Client: The target is pyrimidine/purine nucleoside phosphorylase, from bacteria.

Target sequence: MAFPEKLTSVAIKVAANVYFDGAVVSRSVELPDGAKKTLGFMQRGQYEFNTRQAELMDIVSGSVEVMIPGADGPIRAVGGESFHVPADVEFAITVNEPTDYVCSFLPD

Starting antibody Fv, each chain numbered sequentially: VH: EVKLVESGGDLVKPGGSLKLSCAASGFIVSKNKMSWVRQTPDKRLEWVATITRDGGETYYPDSVKGRFTISRDNAKNTLYLQIDSLKSEDTAIYFCARLSLLSDRDYWGQGTSVTVSS VL: DIVMTQSPATLSVTPGDRVSLSCRASQTIEKWVHWYQQKSHESPRLLIKFATKLISGIPSRFSGSGSGSDFTLSINSVEPEDVGVYYCQNVYKLSRTFGGGTKLEIK

Modelled complex:
């Protein structure tokens, strides 16, 4: 299991993060140790994102194909799989079906 | 129908400043990564600025970093380029463009002419 | 900045020729390069994405190859309509620099 079924004792930012006219929506959470994550949902589509920090993307359910600088070709991920995105890049993601994910922001 | 119209190009002296505008219709500027690309008199294409859709981040090549500032006004569906401390090598036709990693279709404006001369 | 160097500066050919246009990056950019064609008095037209991916509607005589820092645009049988300037563009990470262009002309 790439992530826990439940997060407990977390602070949840009430306002959602809304991207791409509602096609991508997430909520920010902060764990007791100060770690920050977002719990997100992506509709089928194609999106481009930028990173400031490195990210771990855990796919809860769904299917994606990702093009990331430094990777050897496209990365495919389905529920239960994960991938890393380096800091300070633009990457492209194709969402093949409605996809749930957890994004963890990694320290340098 | 997608249309990008640049304006604000002029003849200026070295050290001067201009603010270029790009008015968009047929698509929403704030929902797209947008770029400025210039074409110099010798027909070279030079990327000069990009502004991301999300996060409002901006990127520039070293040749213009610190002198050029890309911005947008969402209420007016308009992209801007502030160009300061102008040099003769900044003489070019400036295009606004929607360039995408994934989309097969780019949008380009007609360009606005900037001439930097004594 | 990543510098993209194109050669030759001008290429004069006869219709039917097979031609290759070179683009070299100043560092590895993997396959993160696009190719454009600009005909006289027109906007640049996207031909190839990610070194090798031919854009829908572009004639199959165009192809791209290369990885790392050396890239090639090939036209396997040049047609008169192919005259114009060809640019490679680095799209690695956050940099979007263009090469200096190769002018293709018919003898």
């Amino acid at each position: 299991m790439a992530f826990p079924e439940k997060l407990t004792s977390v602070a949840i930012k009430v306002a959602a993060n809304v991207y791409f006219d509602g096609a991508v929506v997430s909520r920010s959470v902060e764990l007791p140790d100060g770690a920050k994550k977002t719990l997100g949902f992506m509709q089928r589509g194609q999106y481009e994102f930028n990173t400031r920090q490195a990210e771990l993307m855990d796919i809860v359910s769904g299917s994606v194909e990702v093009m990331i600088p430094g990777a050897d070709g496209p990365i495919r991920a389905v529920g239960g799989e994960s991938f890393h995105v380096p800091a300070d890049v633009e990457f492209a993601i194709t969402v093949n079906e409605p996809t749930d994910y957890v994004c963890s922001f990694l320290p340098d | 129908e997608v249309k990008l119209v640049e304006s604000g190009g002029d003849l200026v002296k070295p050290g001067g400043s201009l603010k270029l505008s790009c008015a968009a219709s047929g698509f929403i500027v704030s929902k797209n990564k947008m770029s400025w690309v210039r074409q110099t008199p010798d027909k070279r294409l030079e990327w000069v600025a990009t502004i991301t859709r999300d996060g409002g981040e901006t990127y520039y090549p070293d040749s213009v970093k610190g002198r050029f500032t890309i911005s947008r006004d969402n209420a007016k569906n308009t992209l801007y380029l502030q160009i300061d401390s102008l040099k003769s090598e900044d003489t070019a036709i400036y295009f606004c463009a929607r360039l995408s990693l994934l989309s097969d279709r780019d949008y380009w404006g007609q360009g606005t002419s900037v001439t930097v001369s004594s | 900045d990543i510098v993209m160097t194109q050669s030759p500066a001008t290429l004069s050919v006869t219709p039917g020729d097979r031609v290759s246009l070179s683009c070299r990056a100043s560092q590895t950019i993997e396959k993160w390069v696009h190719w454009y064609q600009q005909k006289s008095h027109e906007s640049p037209r996207l031909l190839i994405k990610f070194a090798t991916k031919l854009i829908s509607g572009i004639p199959s005589r165009f192809s791209g190859s290369g990885s790392g820092s050396d890239f090639t645009l090939s036209i396997n049988s040049v047609e008169p309509e192919d005259v114009g300037v060809y640019y490679c563009q680095n799209v690695y990470k956050l940099s979007r620099t263009f090469g200096g262009g190769t002018k293709l002309e018919i003898k």

Consultant: Every structure and effect here is computed, by comparing modelled interfaces, rather than measured.

Client: Heavy Asp54, in CDR-H2, has no steady contact with the target. Is D54Q likely to strengthen binding?

Consultant: No, it probably weakens it. The candidate cannot be placed on the target with confidence, and the contacts don't explain why. The starting design remains the reference.

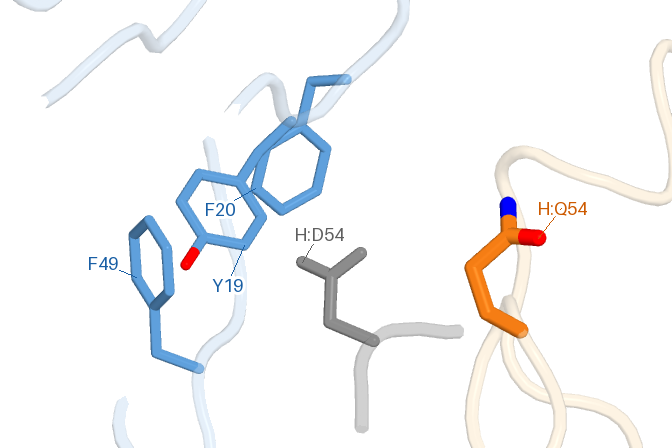
Heavy D54Q, laid onto the earlier pose near target Tyr19, Phe20 and Phe49, with the old side chain gray, the new one orange and target residues blue. Throughout, dashed lines are the polar contacts of just the one model drawn; a bond that most other predictions lack is treated as absent in the text.

Client: Heavy Lys33, in CDR-H1, lies against target Glu90 and forms a salt bridge with it. How would K33R change engagement with the target?

Consultant: It is predicted to weaken engagement greatly, leaving no reliable pose. Arginine keeps the charge, so the likely problem is fitting its longer, broader side chain where lysine sits.

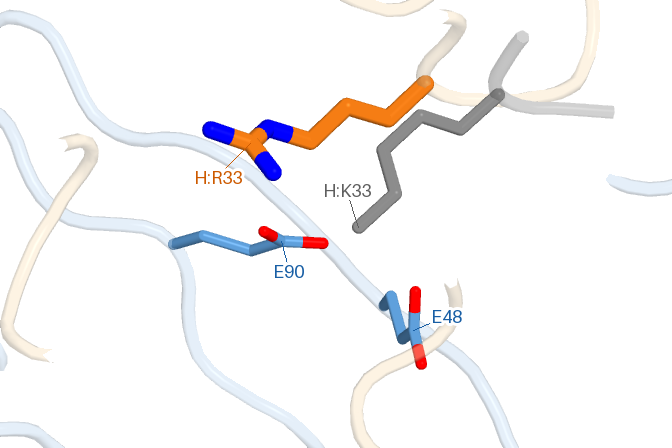
Heavy K33R with target Glu48 and Glu90.

Client: Heavy Leu101, in CDR-H3, touches target Glu48 and Glu90 and hydrogen-bonds to Glu48 through its backbone. Light Leu94, in CDR-L3, rests on target Asp88, Val89 and Glu90. Verdict on heavy L101R/light L94N?

Consultant: Highly detrimental, by prediction, and the pose becomes uncertain. Although the nearby target residues are largely acidic, their side chains also offer carbon surface that leucine can cover. Losing that fit may explain the result, but either substitution could be responsible.

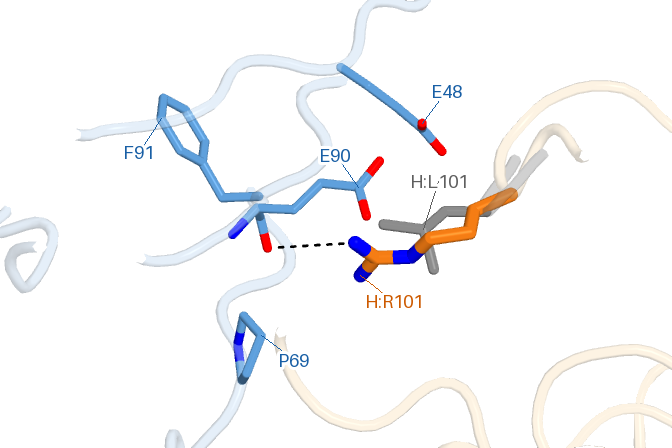
Heavy L101R with target Glu48, Pro69, Glu90 and Phe91.

Client: Light Glu30, in CDR-L1, sits against target Gly70 and hydrogen-bonds to its backbone. Light Lys93, in CDR-L3, touches target Pro69 and Val89. Say we engineered light E30K/K93R into the binder. Gain, loss, or no real change?

Consultant: A predicted loss, with no dependable pose. Lysine cannot accept a hydrogen bond as glutamate does, which is a plausible cause, though this candidate doesn't separate the substitutions.

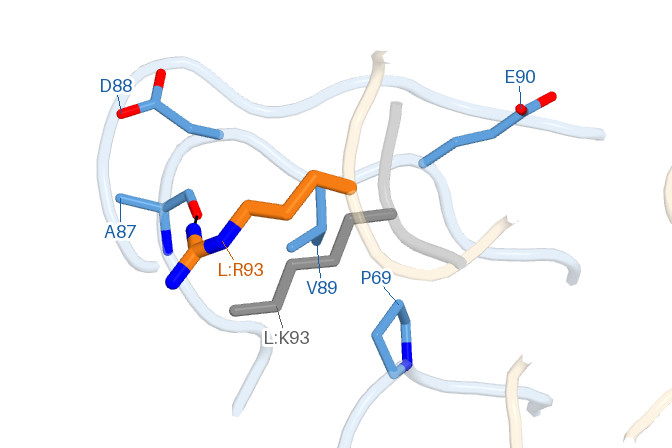
Light K93R with target Pro69, Ala87, Asp88, Val89 and Glu90.

Client: Heavy Ser30, in CDR-H1, makes no lasting target contact. What's the verdict on S30G?

Consultant: Favourable: predicted binding improves, and this becomes the reference. Gly30 stays clear of the target too, while heavy Lys31 loses its packing against target Asp21 and heavy Tyr59 its hydrogen bond to target Asn50. The contacts don't explain the gain; perhaps glycine lets the loop adopt a more comfortable shape.

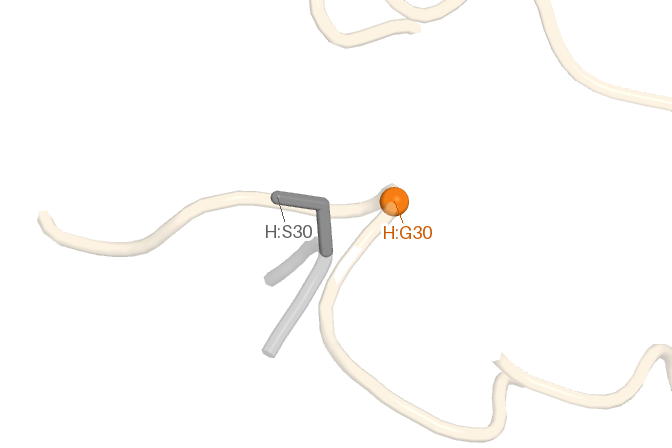
Heavy S30G, with no target residue close enough to be drawn.

Client: Light Lys93 still lies against target Pro69 and Val89. Is K93R alone likely to strengthen binding?

Consultant: No, probably neutral, so lysine stays. Arginine keeps that packing and adds a hydrogen bond to the backbone of target Ala87, to no evident benefit. This casts suspicion on light E30K in the earlier pair, although the reference has since changed.

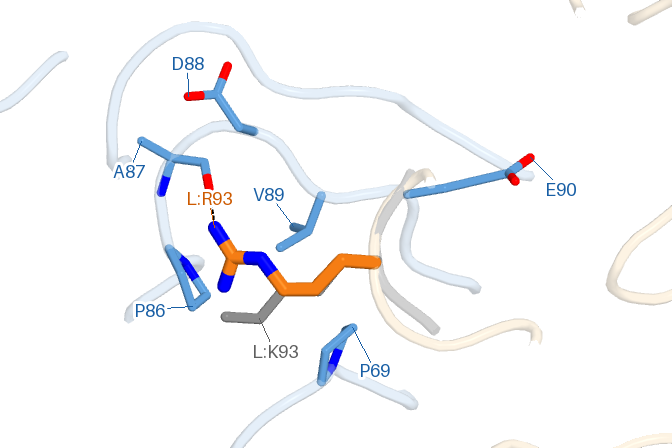
Light K93R with target Pro69, Ala87, Asp88 and Val89.

Client: Heavy Glu57, in CDR-H2, lies against target Arg52 in a salt bridge. Heavy Ser100, in CDR-H3, hydrogen-bonds to target Glu48. How would heavy E57Q/S100Y change engagement?

Consultant: It weakens modelled engagement. Gln57 still touches Arg52 but lacks the charge for a salt bridge, and Tyr100 only grazes Glu48. Heavy Lys33 gains a bridge to Glu48, while heavy Leu102 loses packing against target Tyr47 and Glu48. Either lost polar contact could matter, and the bulky tyrosine may also disturb CDR-H3.

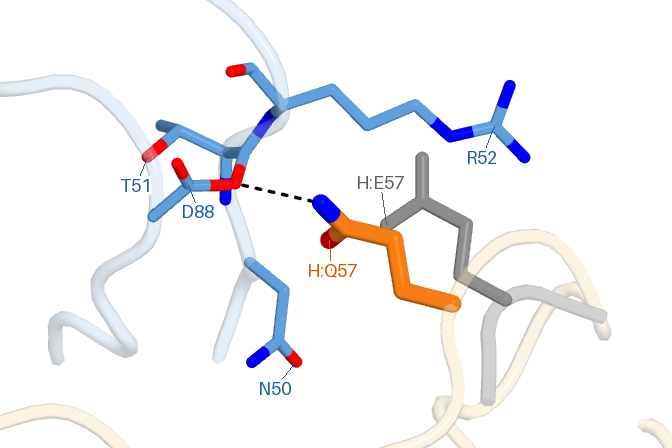
Heavy E57Q with target Asn50, Thr51, Arg52 and Asp88.

Client: Heavy Ser103, in CDR-H3, only brushes target Glu48. Verdict on S103L?

Consultant: Detrimental in the prediction. Leucine merely skims target Gln46 and Glu48, and neighbouring heavy Leu102 loses contact with target Tyr47. The added bulk seems to unsettle the loop without finding a hydrophobic partner.

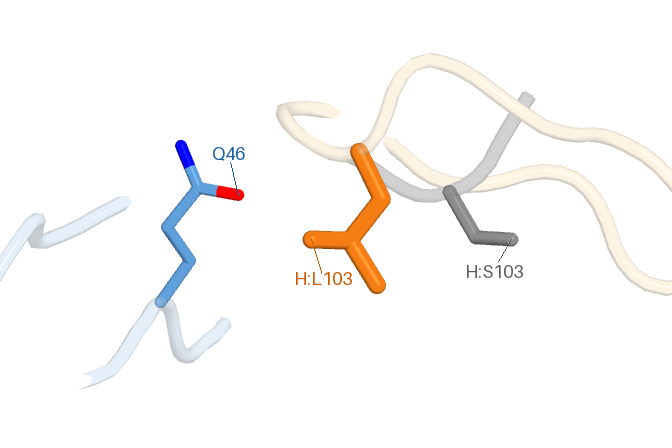
Heavy S103L with target Gln46.

Client: Heavy Arg53, in CDR-H2, rests against target Tyr19 and Phe20. Heavy Leu101 retains its packing on target Glu48 and Glu90 and its backbone bond to Glu48. Say we engineered in heavy R53L/L101T. Gain, loss, or no real change?

Consultant: A large predicted loss, and the binder finds no convincing placement. Leucine lacks arginine's reach and its flat charged group, which suits aromatic neighbours, while threonine offers less nonpolar surface than leucine. Either could contribute.

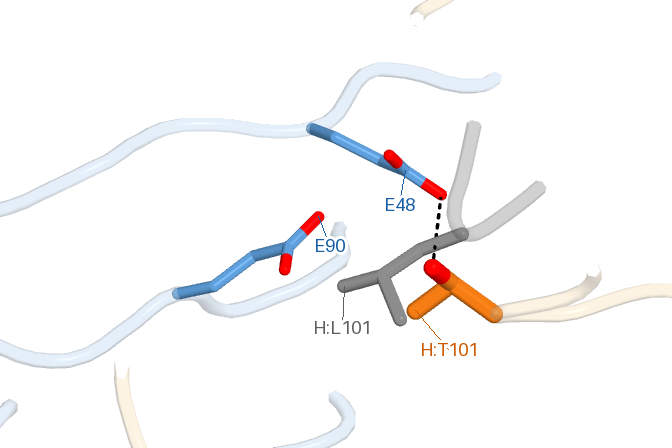
Heavy L101T with target Glu48 and Glu90.

Client: Heavy Leu102, in CDR-H3, contacts target Gln46, Tyr47, Glu48 and Ala92, with a backbone hydrogen bond to Glu48. Light Tyr92, in CDR-L3, sits on target Pro69. What's the verdict on heavy L102V/light Y92F?

Consultant: Favourable, with stronger predicted binding, and both enter the reference. Val102 and Phe92 preserve those contacts. Heavy Arg53 gains a hydrogen bond to the backbone of target Glu48, and heavy Leu101 now reaches target Phe91 and Ala92. Slightly smaller side chains may let the loops settle closer, but neither substitution can take the credit alone.

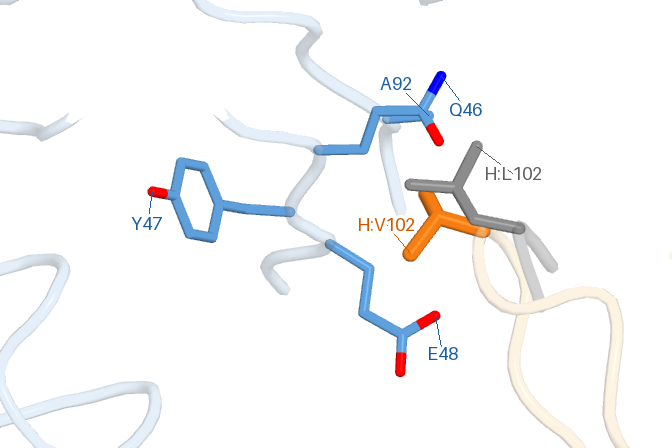
Heavy L102V with target Gln46, Tyr47, Glu48 and Ala92.

Client: Heavy Gly55, in CDR-H2, has no consistent target contact. Is G55L likely to strengthen binding?

Consultant: Yes, likely, and it joins the reference. Leucine lies against target Tyr19, probably covering aromatic surface that glycine could not reach. Nearby, heavy Asp54 gains a hydrogen bond to the backbone of target Phe20, the heavy Thr58 backbone bonds to target Arg52, and heavy Tyr59 settles against target Asn50. In exchange, heavy Arg53 loses its new hydrogen bond, and heavy Lys33 and Glu57 lose their packing against target Glu90 and Arg52, respectively.

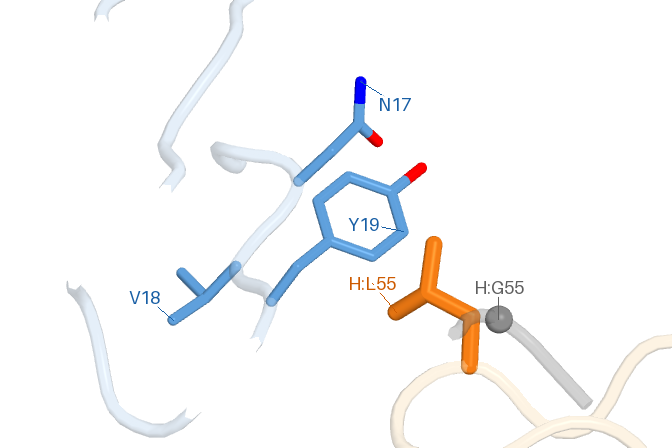
Heavy G55L, with the old binder laid onto the new pose, beside target Asn17, Val18 and Tyr19.

Client: Heavy Val102 now holds target Glu48 through a backbone hydrogen bond. How would V102I change engagement?

Consultant: It leaves predicted engagement about unchanged, so valine stays. Isoleucine touches target Gln46, Tyr47 and Glu48, but the backbone bond no longer appears. The site seems to tolerate an extra carbon without rewarding it.

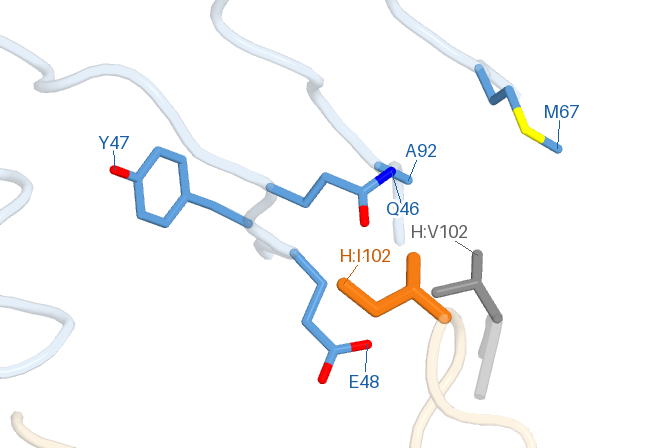
Heavy V102I with target Gln46, Tyr47, Glu48, Met67 and Ala92.

Client: Heavy Arg53 lies against target Phe20, while heavy Glu57 now scarcely reaches target Arg52. Verdict on heavy R53S/E57D?

Consultant: Predicted to be detrimental. Asp57 forms a salt bridge with Arg52 and a hydrogen bond to target Asn50, and heavy Lys33, Tyr59 and Leu101 gain polar contacts. However, Ser53 makes no steady contact, and heavy Lys31, Asp54 and Leu55 lose their holds on target Asp21, Phe20 and Tyr19, respectively. Releasing that patch probably outweighs the gains, though the substitutions aren't separated.

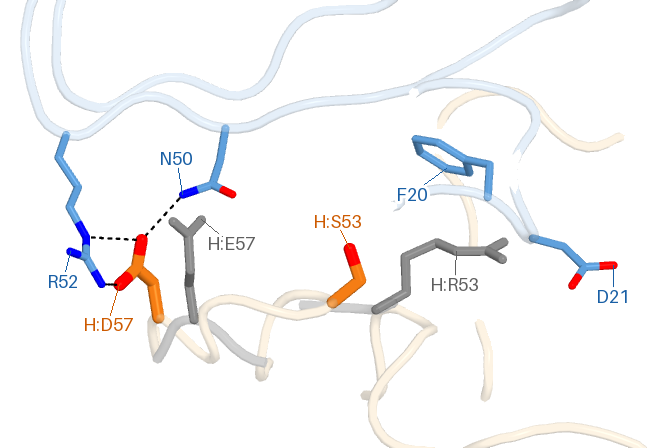
Heavy R53S/E57D with target Phe20, Asp21, Asn50 and Arg52.

Client: Light Trp32, in CDR-L1, spans target Met67, Ile68 and Pro69. Say we engineered in W32V. Gain, loss, or no real change?

Consultant: A large loss is expected. Valine reaches only Pro69. Heavy Leu101 and light Phe50 also pick up that proline, but light Phe92 leaves it, Phe50 leaves Met67, and light Glu30 loses its bond to target Gly70. The broad tryptophan ring apparently both covers this nonpolar stretch and keeps its neighbours in position.

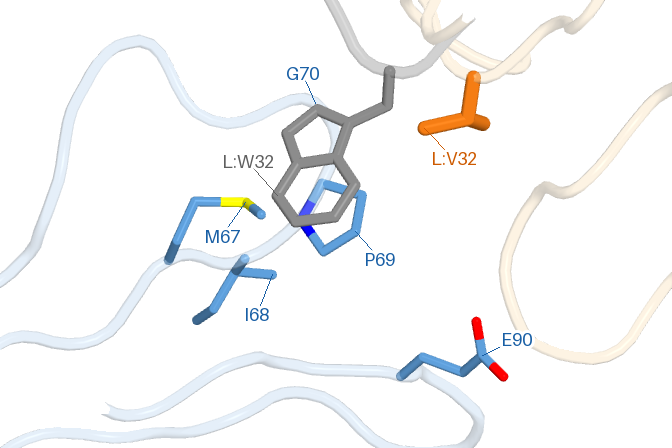
Light W32V with target Met67, Ile68, Pro69, Gly70 and Glu90.

Client: Light Leu94 now touches target Asn50, Asp88, Val89 and Glu90, and shares a backbone-to-backbone hydrogen bond with Asp88. What's the verdict on L94G?

Consultant: Very unfavourable, with much weaker predicted binding. Glycine hardly touches Glu90 and loses the rest, including the backbone bond. Heavy Thr58 and Val102 lose their backbone bonds too, and new contacts from heavy Lys31, Lys33 and Leu101 don't compensate. Leucine probably fills the space and steadies the loop against the target.

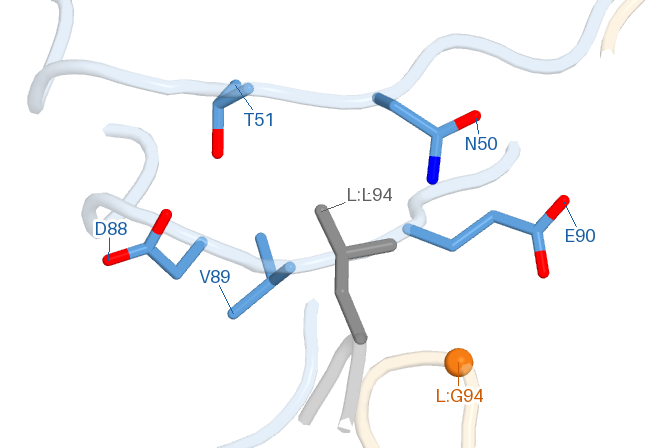
Light L94G with target Asn50, Thr51, Asp88, Val89 and Glu90.

Client: Heavy Val102 has its backbone bond to target Glu48, and light Phe92 lies on target Pro69 and Gly70. Is going back, with heavy V102L/light F92Y, likely to strengthen binding?

Consultant: No, probably neutral, and the reference stands. Leu102 keeps the bond and touches target Gln46, Glu48 and Ala92. Tyr92 keeps the packing and hydrogen-bonds to the Gly70 backbone. The pair's earlier advantage therefore seems to depend on context, fading once heavy Leu55 is present.

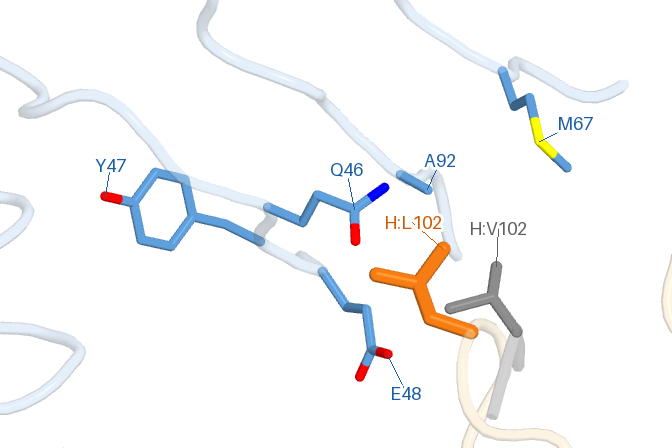
Heavy V102L with target Gln46, Tyr47, Glu48, Met67 and Ala92.

Client: Light Lys93 now only skims target Ala87, Asp88 and Val89. How would K93R change engagement in this reference?

Consultant: Here it is predicted to weaken engagement. Arginine touches target Pro69 and Val89 and bonds to the backbones of Ala87 and Asp88, while heavy Glu57 regains its bridge to target Arg52. Yet heavy Lys31, Asp54 and Leu55 all let go of the target's Tyr19 to Asp21 stretch. Arginine may favour a pose that sacrifices the Asp54 and Leu55 contacts, which the earlier reference did not have to lose.

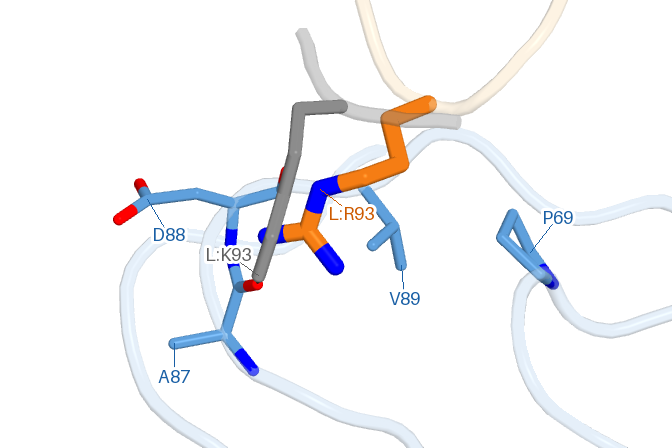
Light K93R with target Pro69, Ala87, Asp88 and Val89.

Client: Which design comes out best overall?

Consultant: The one carrying heavy S30G/G55L/L102V and light Y92F. It is predicted to bind far better than the start, with a confidently modelled interface.

Its sequence: VH: EVKLVESGGDLVKPGGSLKLSCAASGFIVGKNKMSWVRQTPDKRLEWVATITRDLGETYYPDSVKGRFTISRDNAKNTLYLQIDSLKSEDTAIYFCARLSLVSDRDYWGQGTSVTVSS VL: DIVMTQSPATLSVTPGDRVSLSCRASQTIEKWVHWYQQKSHESPRLLIKFATKLISGIPSRFSGSGSGSDFTLSINSVEPEDVGVYYCQNVFKLSRTFGGGTKLEIK

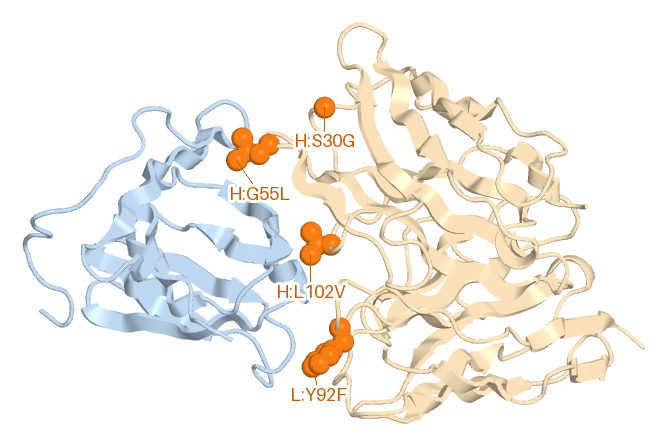
The final complex, with the target pale blue, the binder pale orange and side chains that differ from the start as orange spheres.

Client: So what does this target want from a binder?

Consultant: The predictions favor a broad aromatic at light 32 over target Met67 to Pro69, leucine at light 94 against target Asp88 to Glu90, and lysine at heavy 33 paired with Glu90, which light Arg96 also bridges. They favor holding target Tyr19 to Asp21 with heavy Leu55, Asp54, Arg53 and Lys31, and having glycine at heavy 30.

Heavy Leu101, heavy Ser100 and light Glu30 look worth keeping, though each was changed only alongside another substitution. There is more freedom at heavy 102, which takes valine, isoleucine or leucine, and light 92, which takes phenylalanine or tyrosine.

The predictions argue against shrinking light Trp32 or Leu94, arginine at heavy 33, glutamine at heavy 54 and leucine at heavy 103. They also argue against adding hydrogen bonds or salt bridges elsewhere at the cost of the hold on target Tyr19 to Asp21.